# Tuning an antibody Fv against a DUF3253 protein

The starting design is an antibody Fv that sits across the helices and a connecting loop of a DUF3253 domain-containing protein from Alphaproteobacteria.

Target sequence: MTDMETPEGKSPAKDDPVAVAILGALANVSSLSFKDIAVHIAEHRRRPKDGPELWKRYLNAVKQQAVFLARQGRVEIIRKGEVADPNDFKGIVRLRLAQKKPK

Starting design: VH: QVQLVQSGAEVKKPGASVKVSCKASGYTFEEFSIHWVRQAPGQGLEWMGRIVLFFDEPKYAPRLQDRVTMTRDTSTSTVYMELSSLRSEDTAVYYCARETFFPSYSKDGRTYWGQGTTVTVSS VL: DVVMTQSPLSLPVTLGQPASISCKSSQSVDPSSPFATLNWFQQRPGQSPRRLIYKISNRVSGVPDRFSGSGSGTDFTLKISRVEAEDVGVYYCMQIRGFTWTFGQGTRLEIK

Predicted complex (target, then binder):
Amino acid sequence: MTDMETPEGKSPAKDDPVAVAILGALANVSSLSFKDIAVHIAEHRRRPKDGPELWKRYLNAVKQQAVFLARQGRVEIIRKGEVADPNDFKGIVRLRLAQKKPK
Amino acid sequence: QVQLVQSGAEVKKPGASVKVSCKASGYTFEEFSIHWVRQAPGQGLEWMGRIVLFFDEPKYAPRLQDRVTMTRDTSTSTVYMELSSLRSEDTAVYYCARETFFPSYSKDGRTYWGQGTTVTVSS
Amino acid sequence: DVVMTQSPLSLPVTLGQPASISCKSSQSVDPSSPFATLNWFQQRPGQSPRRLIYKISNRVSGVPDRFSGSGSGTDFTLKISRVEAEDVGVYYCMQIRGFTWTFGQGTRLEIK
């Protein structure tokens, strides 16, 4: 994962590549698990020698960026069918695009 | 509304190169992939490759990988396909098409195709 | 590399009669994979291709219900229950596997 450095505070920071991947993964689908998204990133990046569990290397980055996007109101973390607090959630969750864009 | 608008028709001589553009609008450019497909007169559809915009890492059909280059310009929401060392068999209509990253989970199956760019290679 | 084989390659049909097009894949389409699926495209004369069927059997919005897709594993079928004049064109199956597209050779449907 190669990130571009943010210009010295004069421009809005670009989204982290993992955040862009999350938003793209969620486009035109109802919801995805964090694993679905990590597998997506892994399959794009896979080399011939990578094992079947490559996706695990991306899971923490996906979770961190999902929380970041949820704090911005751009995605929603869903637990048991309801929007969860991005700062405090446990258990099995899914991720979806927010119904309305943040203002 | 999602639109893909391609550059105009080209006439080229054998040995030259052609670069076709595909300008995207109506959606967040980096969130979808762009594929290129060509069709020689009277022939079927041939996949040429795709570019995944958020990682900037194209993948090409093995038959073409030595001659095709796909690039992007995020500032203009435009993808380019360049084919070098042209031959008469490269005469075709060239299409760009948008695809979701999770086609198996797609909500509606819609894709969006450019209008096509005719490239004619003749001496 | 995936190979998609269509039959027949030419399909003359009497108006109002059913039509059936077969597509066979050299590699199985795993229904549990988020990255593999099977589609059918229609290309009318002089037009860009359009998707008719996605995920093996789902019709894209606006596609008439006389079109249906079915199949599993390596064998897939597109059926048109009653062919109409507007159905003239070439039909392609297409497998998505990972980020790669593979088209069949196409089946040219014509009215007798």

Residues are numbered sequentially along each chain. Heavy CDR-H1 and CDR-H2 meet the target helix carrying Val20 and Gly24, while CDR-H2 and light Phe35 and Phe99 cover the helix carrying His40 and His44. CDR-H3 bridges these helices with heavy Phe101 and Phe102 and hydrogen-bonds to target Asn28 in the loop. All structures and binding outcomes here are predictions, unsupported by affinity measurements.

## Heavy D108N

Heavy D108N leaves predicted affinity about level and is not kept. Heavy Asp108 hydrogen-bonds to target Asn28, whereas the neutral amide only grazes it. Heavy Ser106 also loses its bond to Asn28, suggesting that these bonds contribute little or that small contact gains nearby compensate.

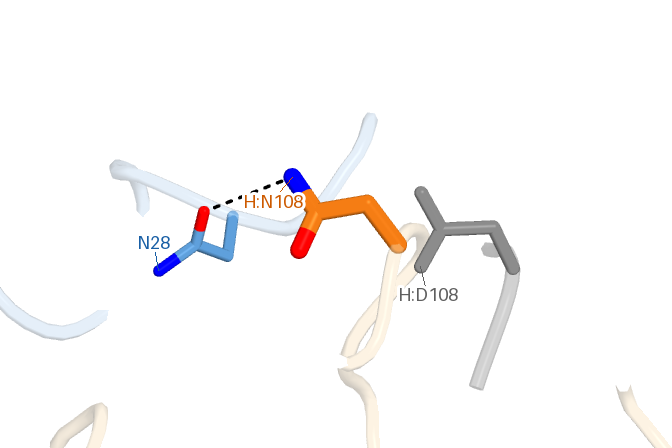
Heavy D108N is shown beside target Asn28, with the old side chain gray, the new one orange and the target blue. In every panel, a dashed line is a polar contact in that particular model; the discussion ignores those that don't recur across predictions.

## Heavy E31Y

With heavy E31Y, predicted affinity rises, and the swap is carried forward. Tyrosine keeps the glutamate's contacts with target Leu23 and Gly24 and adds a hydrogen bond to Arg74. An aromatic ring plausibly suits this nonpolar patch better than a carboxylate, which is costly to remove from water.

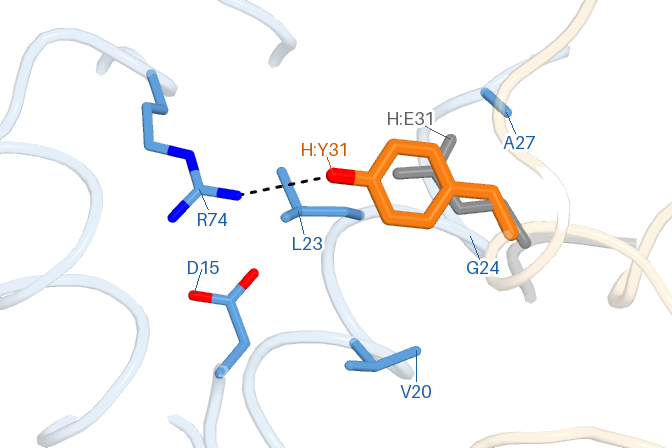
Heavy E31Y appears with target Val20, Leu23, Gly24 and Arg74.

## Heavy Y31V

Heavy Y31V lowers predicted affinity relative to the best design so far, so tyrosine stays. Valine may be too short to replace the ring against target Leu23 and Gly24, but this variant's modelled placement is too uncertain to confirm that.

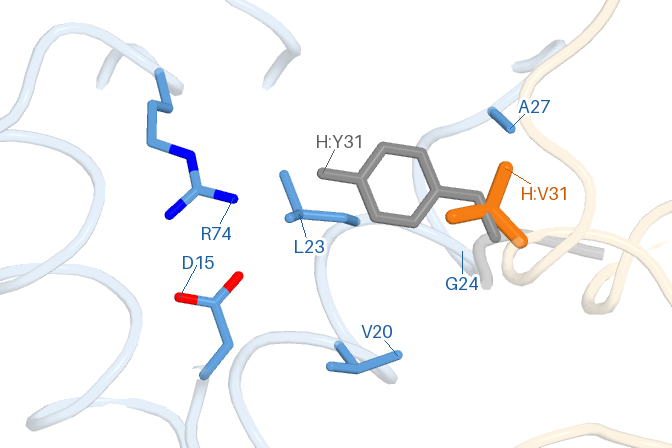
Heavy Y31V is drawn near target Leu23, Gly24 and Arg74.

## Heavy E30W

For heavy E30W, predicted affinity falls, and glutamate is retained. Heavy Glu30 only brushes target Val20, while the bulky indole rests against Pro12, outside the main site. That new contact does not explain the decline.

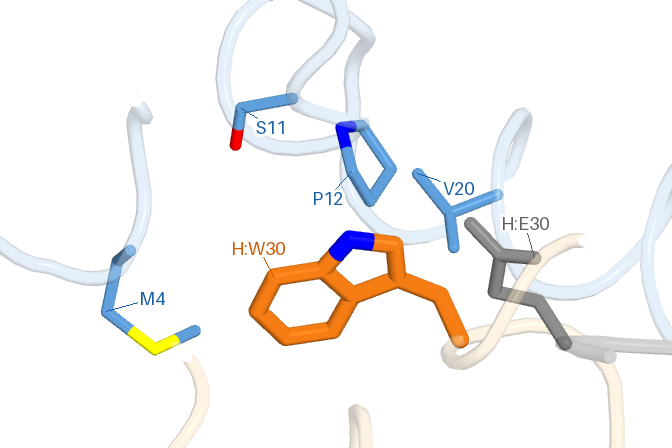
Heavy E30W is shown with target Met4, Ser11, Pro12 and Val20.

## Light P34Q

Light P34Q makes little difference to predicted affinity and is set aside. Proline has no consistent target contact, and glutamine merely skims target Asp36 and Val39, while heavy Thr100 loses contact with target Asn28. Simply reaching the target appears insufficient.

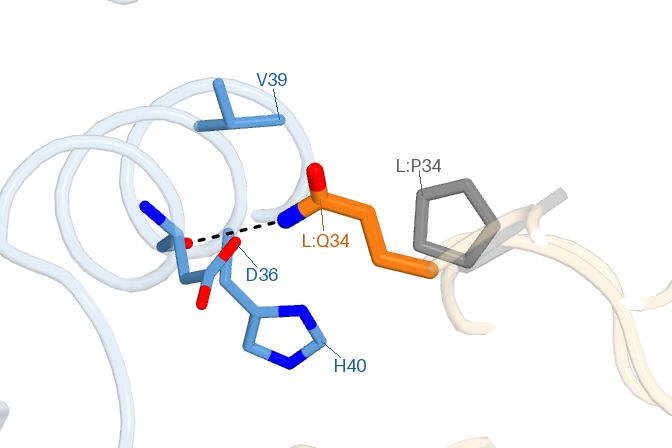
Light P34Q appears beside target Asp36, Val39 and His40.

## Heavy F54Y / light F35S

Together, heavy F54Y / light F35S raise predicted affinity, and both are kept. Heavy Tyr54 preserves the ring's packing against target Val20 and Ala21 and adds a hydrogen bond to His40, linking the two helices. Light Ser35 gives up the phenylalanine's contacts with target Val39 and Glu43. This variant alone cannot divide the credit.

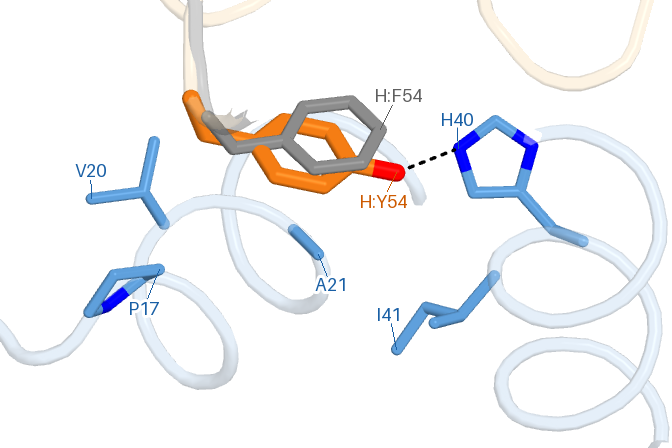
Heavy F54Y is drawn among target Val20, Ala21, His40 and Ile41.

## Heavy Y54F

On reversal with heavy Y54F, predicted affinity falls, so tyrosine remains. The ring still lies against target Val20 and Ala21, but the His40 bond disappears, as does a salt bridge from heavy Glu57 to target Arg45. Because light Ser35 is unchanged, this comparison isolates the value of the tyrosine hydroxyl.

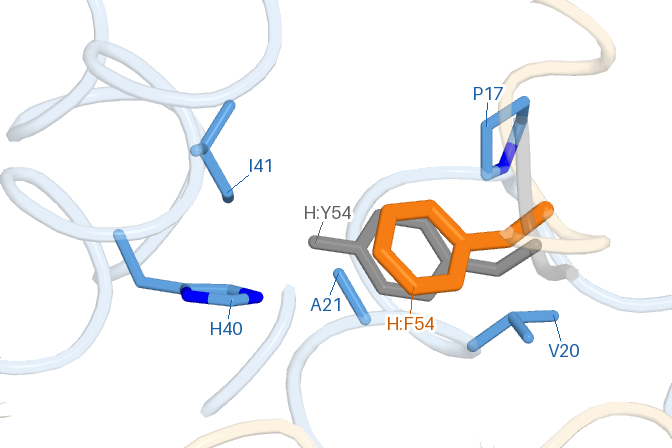
Heavy Y54F is shown with target Val20, Ala21 and His40.

## Heavy Y31L/Y105F

The double swap heavy Y31L/Y105F reduces predicted affinity and is dropped. Heavy Tyr31 now covers target Val20, Leu23 and Gly24, and leucine misses Val20. Heavy Phe105 keeps target Leu32 but loses Val29. Either loss of packing could be responsible.

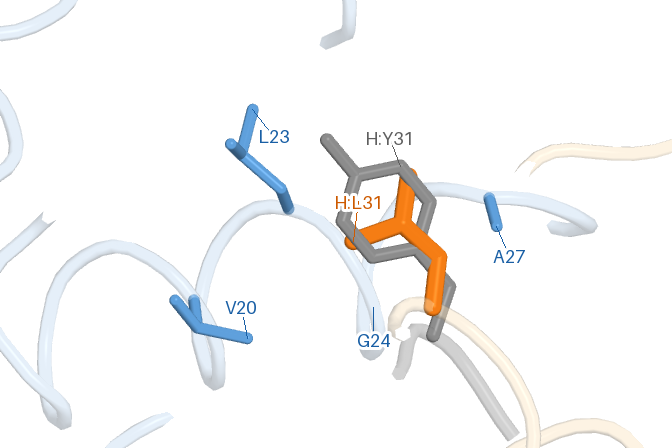
Heavy Y31L appears with target Val20, Leu23, Gly24 and Ala27.

## Light G98K

With light G98K, predicted affinity rises, giving a new best design so far. Glycine has no stable target contact, and lysine only just reaches target Glu43. Elsewhere, heavy Tyr54 gains target Ile41, heavy Tyr105 gains packing and a hydrogen bond with target Asp36, and heavy Phe32 leaves target Ala27. The benefit may come from these shifts or from charge attraction to Glu43, although no salt bridge to it appears.

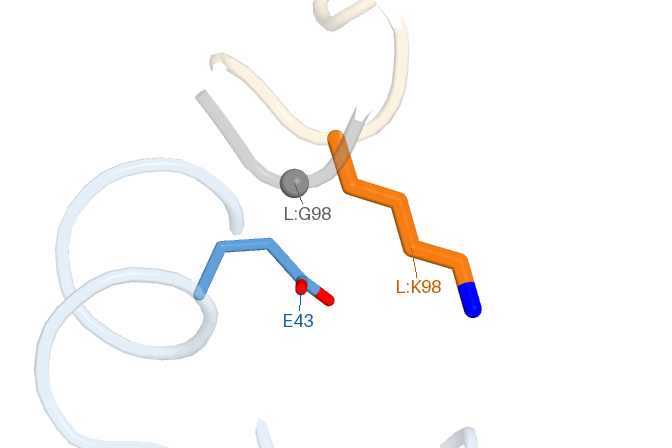
Light G98K is drawn beside target Glu43.

## Heavy V52H/Y112M

Heavy V52H/Y112M sends predicted affinity sharply down, and neither swap is kept. Heavy Val52 touches target His40 and His44, whereas histidine contacts only His44, adding a hydrogen bond there. Heavy Tyr54 loses its bond and packing with target His40, and heavy Arg50 stops packing against target His44. The larger histidine may crowd this cluster. Heavy position 112 has no lasting target contact in either form, but an indirect effect remains possible.

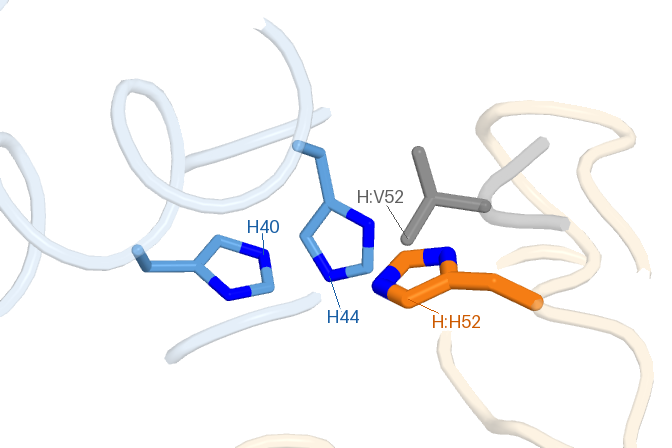
Heavy V52H is shown near target His40 and His44.

## Heavy F101L/S106N

After heavy F101L/S106N, predicted affinity is essentially unchanged, and the pair is not adopted. Heavy Leu101 loses target Ala21 but keeps Gly24, Ala25 and His40, with a backbone hydrogen bond to the last. Heavy Asn106 trades serine's bond to target Asn28 for a glancing touch. An aliphatic side chain seems adequate at heavy 101, at least in this pairing.

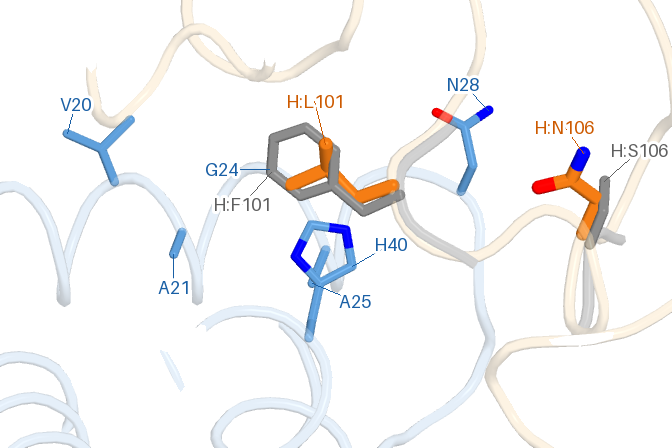
Heavy F101L/S106N appears with target Ala21, Gly24, Ala25, Asn28 and His40.

## Heavy Y31V in the updated design

When heavy Y31V is applied to the best design so far, predicted affinity falls steeply, and tyrosine stays. Valine touches only target Gly24, abandoning Val20 and Leu23, while heavy Tyr54 loses packing against target His40 and Ile41. Heavy Tyr31 no longer bonds to target Arg74 in this background, so its value probably lies in the ring's broad coverage.

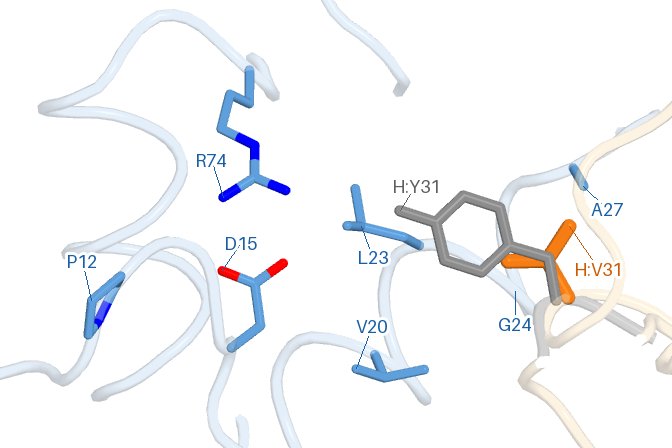
Heavy Y31V is drawn with target Val20, Leu23, Gly24 and Arg74.

## Heavy K107L

Heavy K107L lifts predicted affinity and is carried forward. Both residues lie against target Asn28 and Val29 and form the same backbone-to-backbone hydrogen bond with Asn28, so the contacts do not explain the gain. Leucine may offer Val29 a better nonpolar partner, with no charge to accommodate.

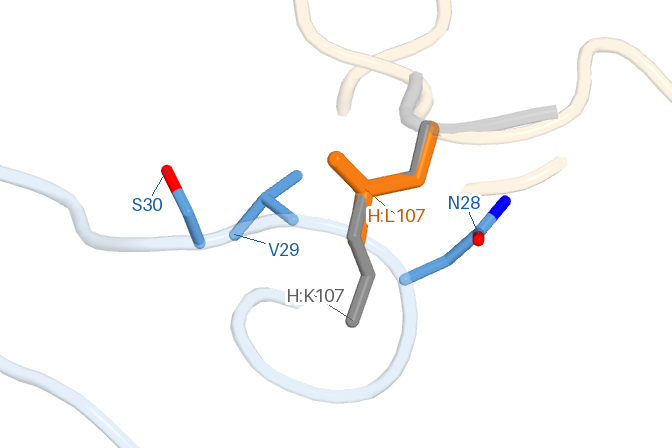
Heavy K107L is shown beside target Asn28, Val29 and Ser30.

## Heavy R50S

With heavy R50S, predicted affinity holds roughly steady, and arginine is retained. Serine forfeits arginine's hydrogen bond and packing with target His44, and the backbone bond between heavy Phe101 and target His40 also goes. These interactions apparently bring little net benefit.

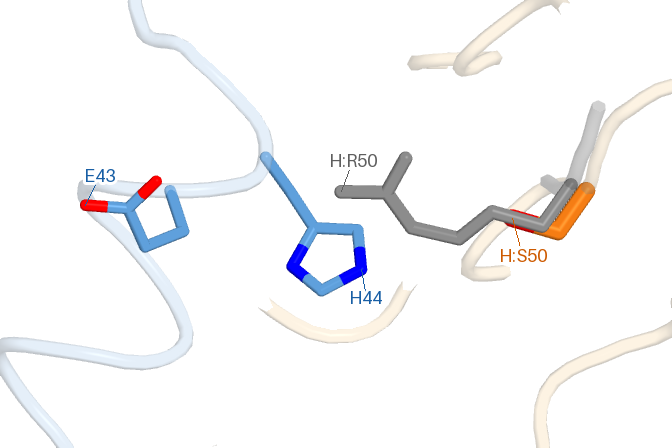
Heavy R50S appears near target Glu43 and His44.

## Heavy Y54F in the updated design

Repeating heavy Y54F causes a large fall in predicted affinity, and the swap is discarded. Phenylalanine keeps target Val20 and Ala21 but loses the His40 hydrogen bond and the packing against His40 and Ile41. Heavy Phe101 also loses target Ala21. The hydroxyl seems to hold the ring where it can engage both helices.

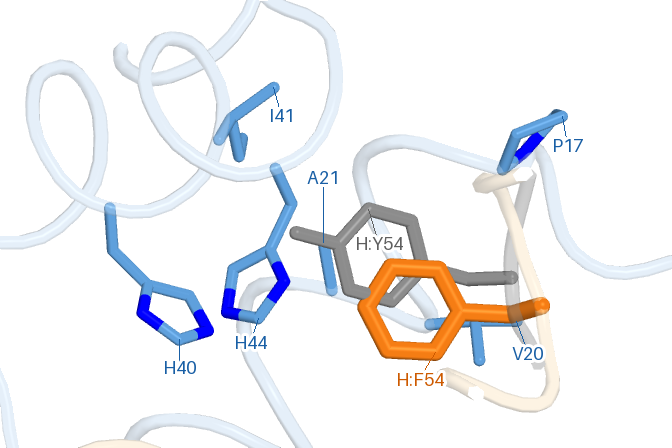
Heavy Y54F is drawn among target Val20, Ala21, His40 and Ile41.

## Light F99H

For light F99H, predicted affinity drops far, so phenylalanine stays. The smaller, more polar ring keeps target Glu43 and His44 but loses His40. Heavy Tyr54 loses its bond to target His40 and its contact with Ala21, and heavy Arg50 no longer packs against target His44. Light Phe99 may therefore help position His40 for the heavy chain.

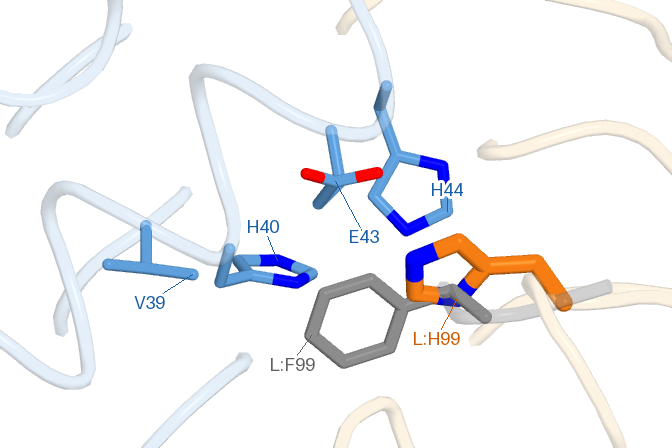
Light F99H is shown with target Val39, His40, Glu43 and His44.

## The resulting design and the target's preferences

The best design overall combines heavy E31Y/F54Y/K107L with light F35S/G98K. Its predicted affinity is far above that of the start, and its interface is modelled with confidence.

Final design: VH: QVQLVQSGAEVKKPGASVKVSCKASGYTFEYFSIHWVRQAPGQGLEWMGRIVLYFDEPKYAPRLQDRVTMTRDTSTSTVYMELSSLRSEDTAVYYCARETFFPSYSLDGRTYWGQGTTVTVSS VL: DVVMTQSPLSLPVTLGQPASISCKSSQSVDPSSPSATLNWFQQRPGQSPRRLIYKISNRVSGVPDRFSGSGSGTDFTLKISRVEAEDVGVYYCMQIRKFTWTFGQGTRLEIK

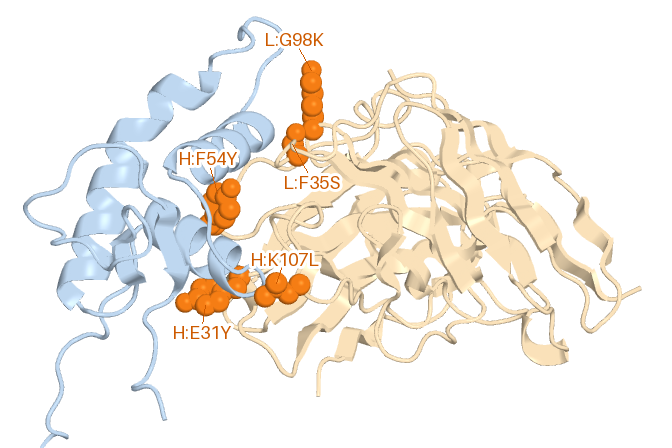
The whole final complex shows the target in pale blue and the binder in pale orange, with side chains that differ from the start as orange spheres.

The predictions favor an aromatic enclosure around target His40, with tyrosine at heavy 54 to supply a hydrogen bond and phenylalanine at light 99 alongside. Every variant seen to lose that bond has lower predicted affinity. Heavy Phe101 and Phe102 complete the enclosure, though leucine appears tolerable at 101 and 102 is untested.

Around this core, the predictions favor tyrosine at heavy 31 over target Val20, Leu23 and Gly24, leucine at heavy 107 beside target Val29, and lysine at light 98 near target Glu43. The hydrogen bonds from heavy 50, 106 and 108 seem less important. The swaps to avoid are those that shrink heavy Tyr31, remove the hydroxyl of heavy Tyr54, or put histidine at light 99 or tryptophan at heavy 30. Histidine at heavy 52 is also suspect, although it is tested only as part of a pair.